Antibody variants against holo-[acyl-carrier-protein] synthase

The target is holo-[acyl-carrier-protein] synthase from Alphaproteobacteria: MNPVGLGFDLVDLERFRLLYGDSDPDTLCRVFTPHELEVTAAGADRWHRLAARWAVKEAVLKVLGGMQDGMSWTDIELRTAPDGSPSVKLHRGASAKAQSLGITSWLVSISHTDNTVGAVTIGAST

The starting antibody Fv, numbered sequentially along its heavy (H:) and light (L:) chains, is: VH: QITLKESGPTLVKPTQTLTLTCTFSGFSLSDGYSGISWIRQPPGKALEWLALIYILGFKYNNPSLKSRLTVTKDTSKNQVVLTMTNMDPVDTATYYCARRDENYSFDYWGQGTLVTVSS VL: DIQMTQSPSSLSTSVGDRVTITCRASQGIGNWLAWYQQKPGKAPKLLIYEANKLQSGVASRFSGSGSGTDFTFTISSLQPEDVATYFCQQADYSRSTFGQGTKLEIK

Predicted starting complex, target first:
Amino acid sequence: MNPVGLGFDLVDLERFRLLYGDSDPDTLCRVFTPHELEVTAAGADRWHRLAARWAVKEAVLKVLGGMQDGMSWTDIELRTAPDGSPSVKLHRGASAKAQSLGITSWLVSISHTDNTVGAVTIGAST
Amino acid sequence: QITLKESGPTLVKPTQTLTLTCTFSGFSLSDGYSGISWIRQPPGKALEWLALIYILGFKYNNPSLKSRLTVTKDTSKNQVVLTMTNMDPVDTATYYCARRDENYSFDYWGQGTLVTVSS
Amino acid sequence: DIQMTQSPSSLSTSVGDRVTITCRASQGIGNWLAWYQQKPGKAPKLLIYEANKLQSGVASRFSGSGSGTDFTFTISSLQPEDVATYFCQQADYSRSTFGQGTKLEIK
Repeated sequence: MNPVGLGFDLVDLERFRLLYGDSDPDTLCRVFTPHELEVTAAGADRWHRLAARWAVKEAVLKVLGGMQDGMSWTDIELRTAPDGSPSVKLHRGASAKAQSLGITSWLVSISHTDNTVGAVTIGAST
Repeated sequence: QITLKESGPTLVKPTQTLTLTCTFSGFSLSDGYSGISWIRQPPGKALEWLALIYILGFKYNNPSLKSRLTVTKDTSKNQVVLTMTNMDPVDTATYYCARRDENYSFDYWGQGTLVTVSS
Repeated sequence: DIQMTQSPSSLSTSVGDRVTITCRASQGIGNWLAWYQQKPGKAPKLLIYEANKLQSGVASRFSGSGSGTDFTFTISSLQPEDVATYFCQQADYSRSTFGQGTKLEIK
């Protein structure tokens, strides 16, 4: 397994809530996939979990070299395994870009405090 | 047991509007993981995805059909409705509704309803 | 958008033979690919999801492989009940595209 790139992002939860806290579903669906919105719809920590997904999208985007034509935020999807471990699934333009860079897998780690969420991603080749 | 069933007219004249209803049971859109999609298949030809609706109101239409498609839901009746305007003989097909699962595949399908568009 | 090209368009082979069908995406789709079986007059049936995962209740002679742009569907030992048309699907959270289908017959 050979690393191709590393991305890191921090999200201020207060600012994230101000930006998206009053957003209608149409605005949220421009950033988050239906699956991401559905799995985070319930629970006391909703905004932590949405902010985690945002941090992962930003970190992945840094590995891909930034937002490009034919890409959108919904192309980068965070999934959670039953054991709680995070994984990244890519769609459309993001998937095509990752393939062009030789990335076949992703490593993801997420951590948070009461006020901050951080994400680290590594795009790797076999 | 999960089931889906398409209902509506089987014969439509050119330029008319088609309205099809998908009635489903054994699951609820309020569970948050499912969507209902419309897919058609002209006789002897490939499947063509038409539209998708999720419980949170997200709607997606096949861009090749532009604004001809409207999809709506009635969660209390377990129904999803497809409306397709300005029908043409080339729209003759079997119309299916299908459940979209969490893997973005279609795991359950209705039996389909043939809609013929002719004078 | 993303086009799915299947090969071959039709196939005739014998009971017990290994069947291989391919599907190529016009751009990388990771493992977001599903395979369906459709018998005449019936709705499609999901066989494989996420490129290589067998749907519950589907016989183990069916399998899938591949990632990125090139995908393969295999029937390890063809049975008489496997006569059908097989389709691949690019699976996406919003829109989907299907391959044109492969008609499988026994001779």

Every structure and effect described here comes from a computed prediction of the interface, not from measurement.

Q: True or false: relative to the starting design, combining H:Tyr54Ala, H:Phe58Ile and H:Tyr104Pro would favor binding.

A: False; it is predicted to disfavor binding. In the starting CDR-H2, H:Tyr54 rests on target Pro34, and H:Phe58 covers target Pro25, Cys29, Pro34 and Leu37. In CDR-H3, H:Tyr104 hydrogen-bonds to target Glu77 and Arg79. The mutant cannot be placed reliably on the target. Losing three aromatic rings probably costs packing, but no single mutation can be blamed.

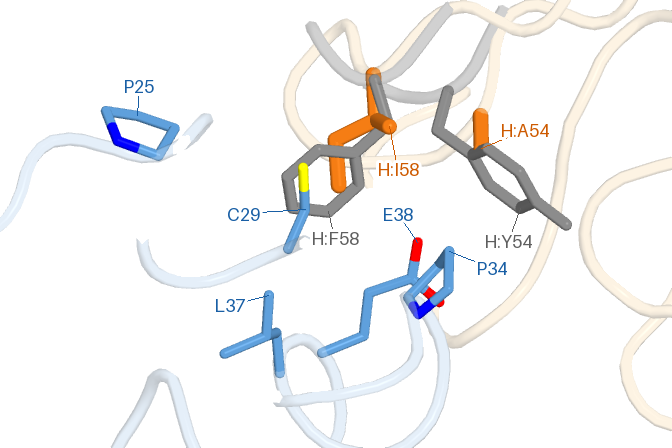
H:Phe58Ile and H:Tyr54Ala overlaid on the earlier pose, with old side chains gray, new ones orange, and target Pro25, Cys29, Pro34, Leu37 and Glu38 blue. Each close-up shows one of several predicted models, with close polar atoms joined by dashes; the text counts only contacts that most of the models share.

Q: Does the L:Tyr93Glu mutant show enhanced affinity over the starting design?

A: No, its predicted affinity is diminished. L:Tyr93, in CDR-L3, lies against target Thr33, Pro34, Thr74, His91 and Arg92. Glutamate might seem a good partner for that arginine, but no dependable binding mode emerges. This patch likely needs a broad ring more than a charge.

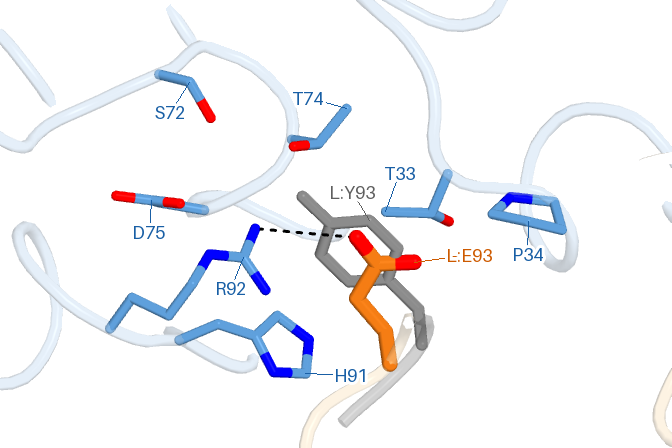
L:Tyr93Glu with target Thr33, Pro34, Thr74, His91 and Arg92.

Q: Would ordering L:Trp32Tyr give me a better binder than I have now?

A: No, expect a worse binder. L:Trp32, in CDR-L1, leans on target Lys89 and His91 and hydrogen-bonds to the backbone of target Leu90. Tyrosine carries its donor in a different place and may not reproduce that fit, though the mutant's position is too uncertain to tell.

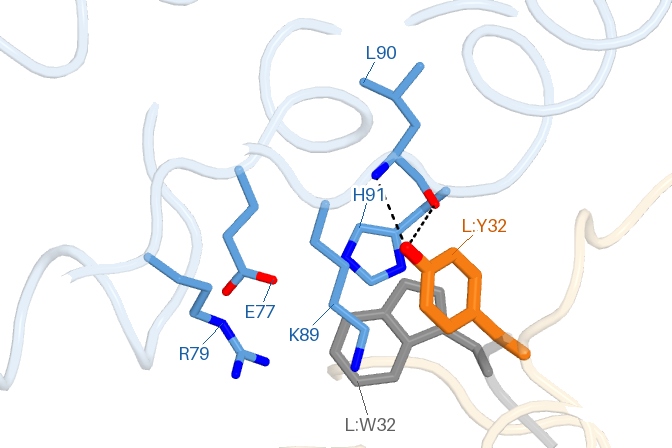
L:Trp32Tyr beside target Lys89, Leu90 and His91.

Q: What is the net effect on binding when the starting design receives L:Tyr93Trp?

A: A net gain in predicted binding. Tryptophan covers the same target residues as tyrosine but gives up the hydrogen bonds to target Thr74 and Arg92, which suggests that ring surface matters more here. Target His91 trades a hydrogen bond with L:Asp92 for one with L:Trp32, while target Glu38 gains contact with H:Tyr54 and a hydrogen bond to the H:Ile55 backbone. This mutant becomes the best design so far.

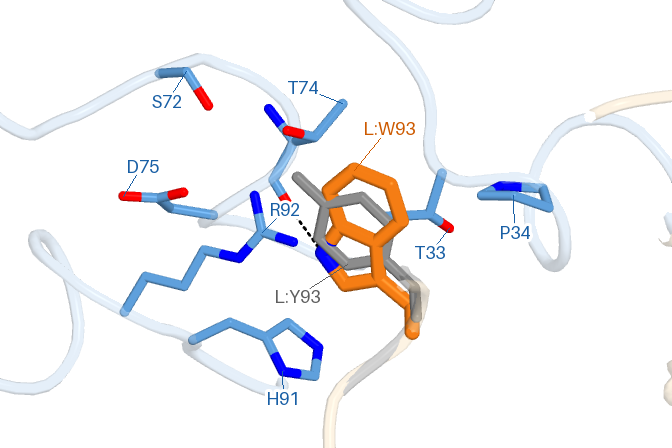
L:Tyr93Trp among target Thr33, Pro34, Thr74, His91 and Arg92.

Q: How does adding L:Gly30Met alter the interaction with the target?

A: The modelled interaction is greatly diminished. L:Gly30, in CDR-L1, makes a backbone hydrogen bond to Ser95 on a target helix, whereas methionine touches target Leu90 instead. The L:Gly28 backbone picks up a bond to that serine, but the new hydrogen bonds from H:Ile55 and L:Trp32 disappear. In this setting the extra bulk may shift the wider interface. The mutant is set aside.

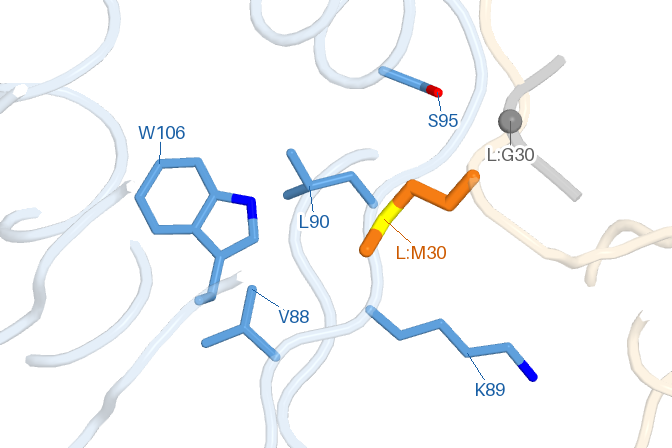
L:Gly30Met near target Val88, Lys89, Leu90, Ser95 and Trp106.

Q: True or false: relative to the best design so far, combining L:Gly30Thr, L:Trp32Glu and L:Glu50Asp would favor binding.

A: False; it is predicted to disfavor binding strongly. The mutations replace the glycine bonded to target Ser95, remove the ring lying on target Lys89 and His91, and shorten a CDR-L2 acid that only just reaches that lysine. No trustworthy complex results, and the three effects cannot be separated.

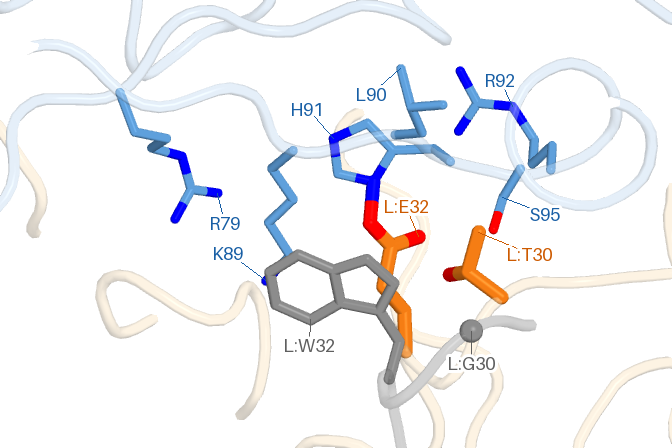
L:Trp32Glu and L:Gly30Thr with target Lys89, Leu90, His91, Arg92 and Ser95.

Q: Does the mutant with H:Asp31Thr, H:Tyr33Gly and L:Gly30Met show enhanced affinity over the best design so far?

A: Yes, its predicted affinity is greatly enhanced. In CDR-H1, neither H:Asp31 nor H:Thr31 makes a lasting target contact. H:Tyr33 rests on target His35, whereas H:Gly33 hydrogen-bonds through its backbone to target Glu38, perhaps because removing the ring lets the loop approach the helix. L:Met30 now lies along target Lys89 and Leu90. Nearby, L:Gln27 gains a hydrogen bond to the backbone of target Arg92, L:Gly28 gains one to target Ser95, and L:Asp92 settles against target His91.

L:Gly30Met fares badly alone, so its effect appears either to depend on the heavy-chain mutations or to be outweighed by them. All three are carried forward.

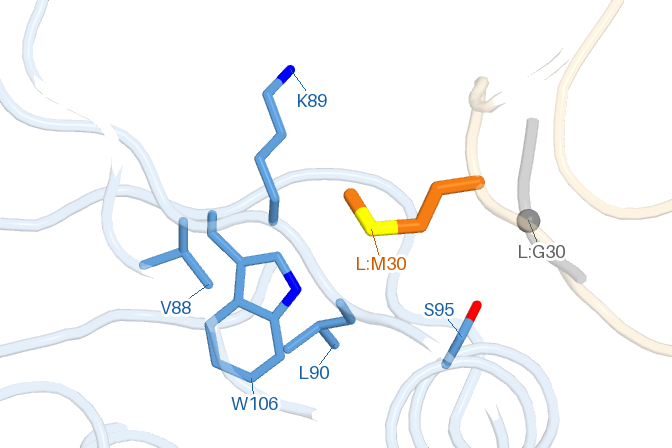
L:Gly30Met alongside target Val88, Lys89, Leu90, Ser95 and Trp106.

Q: Would ordering H:Tyr54Phe give me a better binder than I have now?

A: No, the prediction is a worse binder. Phenylalanine lacks only the hydroxyl and still meets target Pro34 and Glu38. Over at target His91, L:Trp32 loses its hydrogen bond and L:Asp92 exchanges packing for a hydrogen bond. These small shifts do not clearly explain the loss. Tyrosine stays.

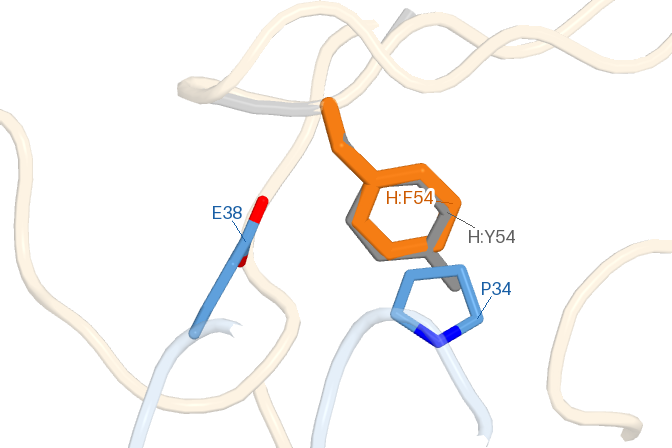
H:Tyr54Phe next to target Pro34 and Glu38.

Q: What is the net effect on binding when the best design so far receives L:Trp32Thr?

A: A net gain in computed binding. Threonine gives up tryptophan's contacts with target Leu90 and His91 and only grazes target Lys89. However, L:Glu50 now forms a salt bridge with that lysine, and the L:Met30 backbone bonds to target Ser95. A small, neutral side chain plausibly gives these neighbors room, which the earlier tyrosine and glutamate may not do, although those sit in designs without L:Met30. The mutation is kept.

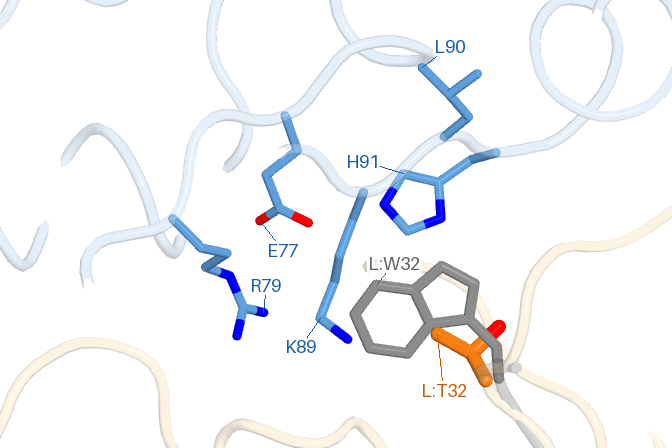
L:Trp32Thr with target Glu77, Arg79, Lys89, Leu90 and His91.

Q: How does L:Met30Tyr alter the interaction with the target?

A: The predicted interaction is sharply diminished. L:Met30 fits against Lys89 and Leu90 on a target strand while its backbone holds target Ser95. With tyrosine, the antibody finds no well-defined position. A rigid ring may be unable to follow a surface that flexible methionine can.

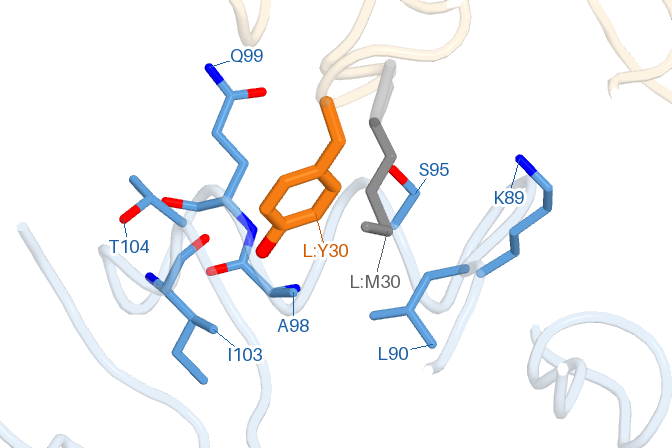
L:Met30Tyr overlaid on the earlier pose, near target Lys89, Leu90, Ser95, Ala98 and Gln99.

Q: True or false: relative to the best design so far, combining H:Gly32Asn, H:Tyr54Lys and L:Asn31Glu would favor binding.

A: False; it is expected to disfavor binding heavily. H:Gly32 only brushes target Glu38 and Val39, and L:Asn31 is at the fringe of target Lys89. The new charges look complementary to the target's Glu38 and Lys89, yet the complex is left unresolved. Losing the H:Tyr54 ring from target Pro34 is one possible cause among the three.

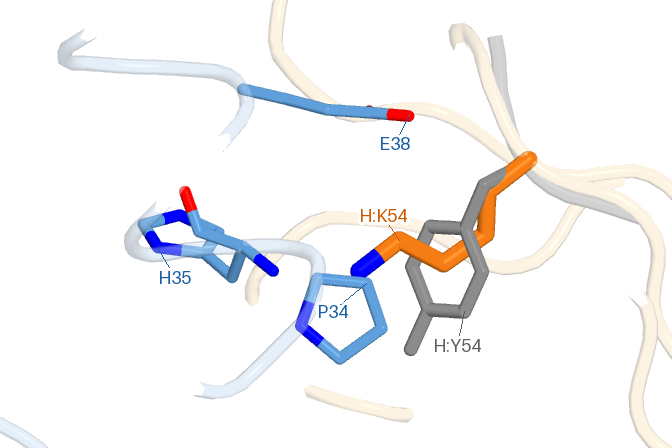
H:Tyr54Lys overlaid on the earlier pose, with target Pro34, His35 and Glu38.

Q: Does the mutant with H:Tyr54Ile, H:Tyr60Phe and L:Gly28Asn show enhanced affinity over the best design so far?

A: No, its modelled affinity is much diminished. Both tyrosines sit against target Pro34, and the L:Gly28 backbone bonds to target Ser95 and Gln99. The mutations could loosen the first patch or crowd the second, but there is no reliable structure to decide between these ideas.

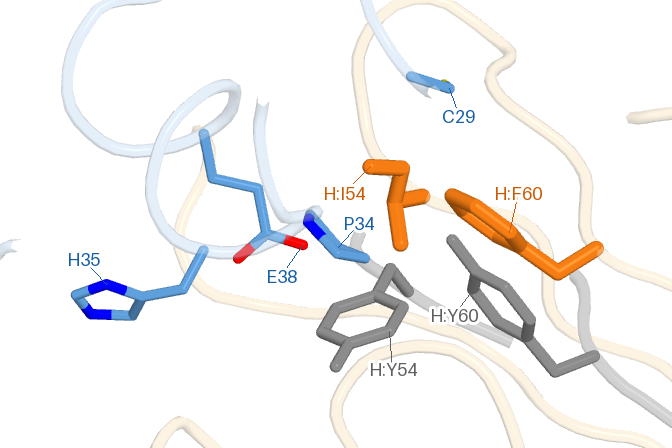
H:Tyr54Ile and H:Tyr60Phe beside target Cys29, Pro34, His35 and Glu38.

Q: Would ordering H:Ile55Gly, H:Phe58Tyr and L:Trp93Pro together give me a better binder than I have now?

A: No, a far worse binder is predicted. H:Gly55 loses the backbone bond to target Glu38, as does H:Gly33. H:Tyr58 reaches target Pro25 but leaves Pro34 and Glu38. L:Pro93 retains only target Thr33 and His91 from tryptophan's footprint. New contacts, including H:Tyr104 with target His35, apparently cannot offset the reduced coverage around target Pro34 and Glu38.

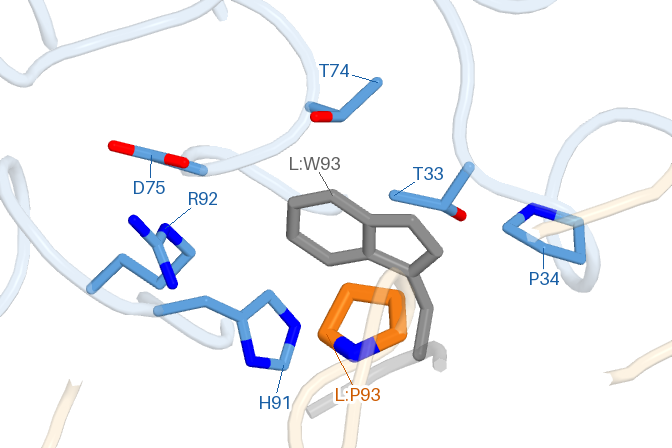
L:Trp93Pro among target Thr33, Pro34, Thr74, His91 and Arg92.

Q: What is the net effect on binding when the best design so far receives H:Tyr104Gln?

A: A large net loss in predicted binding. Glutamine keeps the hydrogen bond to target Arg79 and touches target Lys89, but it loses tyrosine's bond to target Glu77 and its packing against Glu77 and His91. The site seems to reward a ring and a polar tip together, so tyrosine stays.

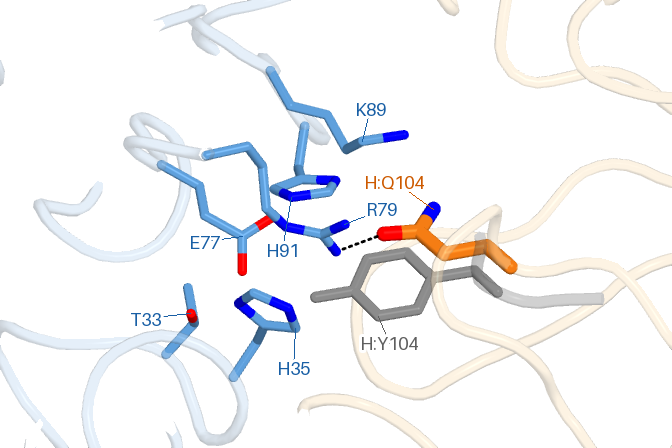
H:Tyr104Gln with target Glu77, Arg79, Lys89 and His91.

The best design overall carries H:Asp31Thr, H:Tyr33Gly, L:Gly30Met, L:Trp32Thr and L:Tyr93Trp. Its interface is modelled with confidence, and its predicted binding is far better than that of the starting design.

Its sequence is: VH: QITLKESGPTLVKPTQTLTLTCTFSGFSLSTGGSGISWIRQPPGKALEWLALIYILGFKYNNPSLKSRLTVTKDTSKNQVVLTMTNMDPVDTATYYCARRDENYSFDYWGQGTLVTVSS VL: DIQMTQSPSSLSTSVGDRVTITCRASQGIMNTLAWYQQKPGKAPKLLIYEANKLQSGVASRFSGSGSGTDFTFTISSLQPEDVATYFCQQADWSRSTFGQGTKLEIK

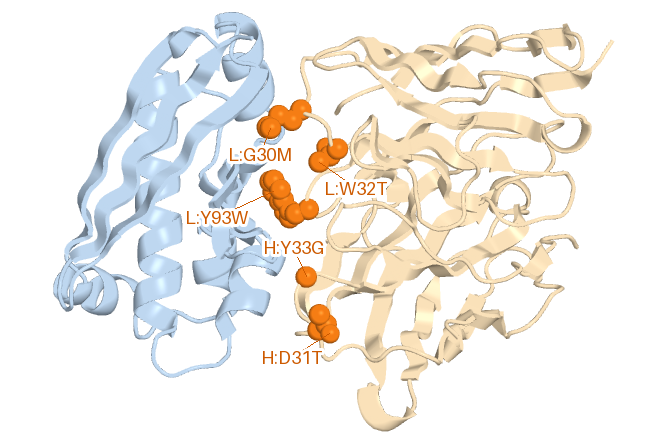
The whole final complex, with the target pale blue, the binder pale orange, and side chains that differ from the start as orange spheres.

For this target, the predictions favor aromatic rings around its Pro34: H:Tyr54, H:Phe58, H:Tyr60 and L:Trp93, which also reaches the target's His91–Arg92 loop. Single mutations support H:Tyr54 over phenylalanine and L:Trp93 over tyrosine or glutamate, while the other two positions are changed only in combinations. They also support H:Tyr104, whose ring and hydroxyl engage target Glu77, Arg79 and His91.

Around those rings, the predictions favor small or flexible residues and backbone hydrogen bonds. H:Gly33 joins the H:Ile55 and H:Leu56 backbones at target Glu38, and L:Gly28 meets target Ser95 and Gln99. L:Met30 fits in the company of the CDR-H1 mutations, and in that setting compact L:Thr32 is preferred, with L:Glu50 pairing with target Lys89. The predictions argue against trading the central rings for charged or smaller side chains, replacing L:Met30 with tyrosine, or introducing that methionine on its own.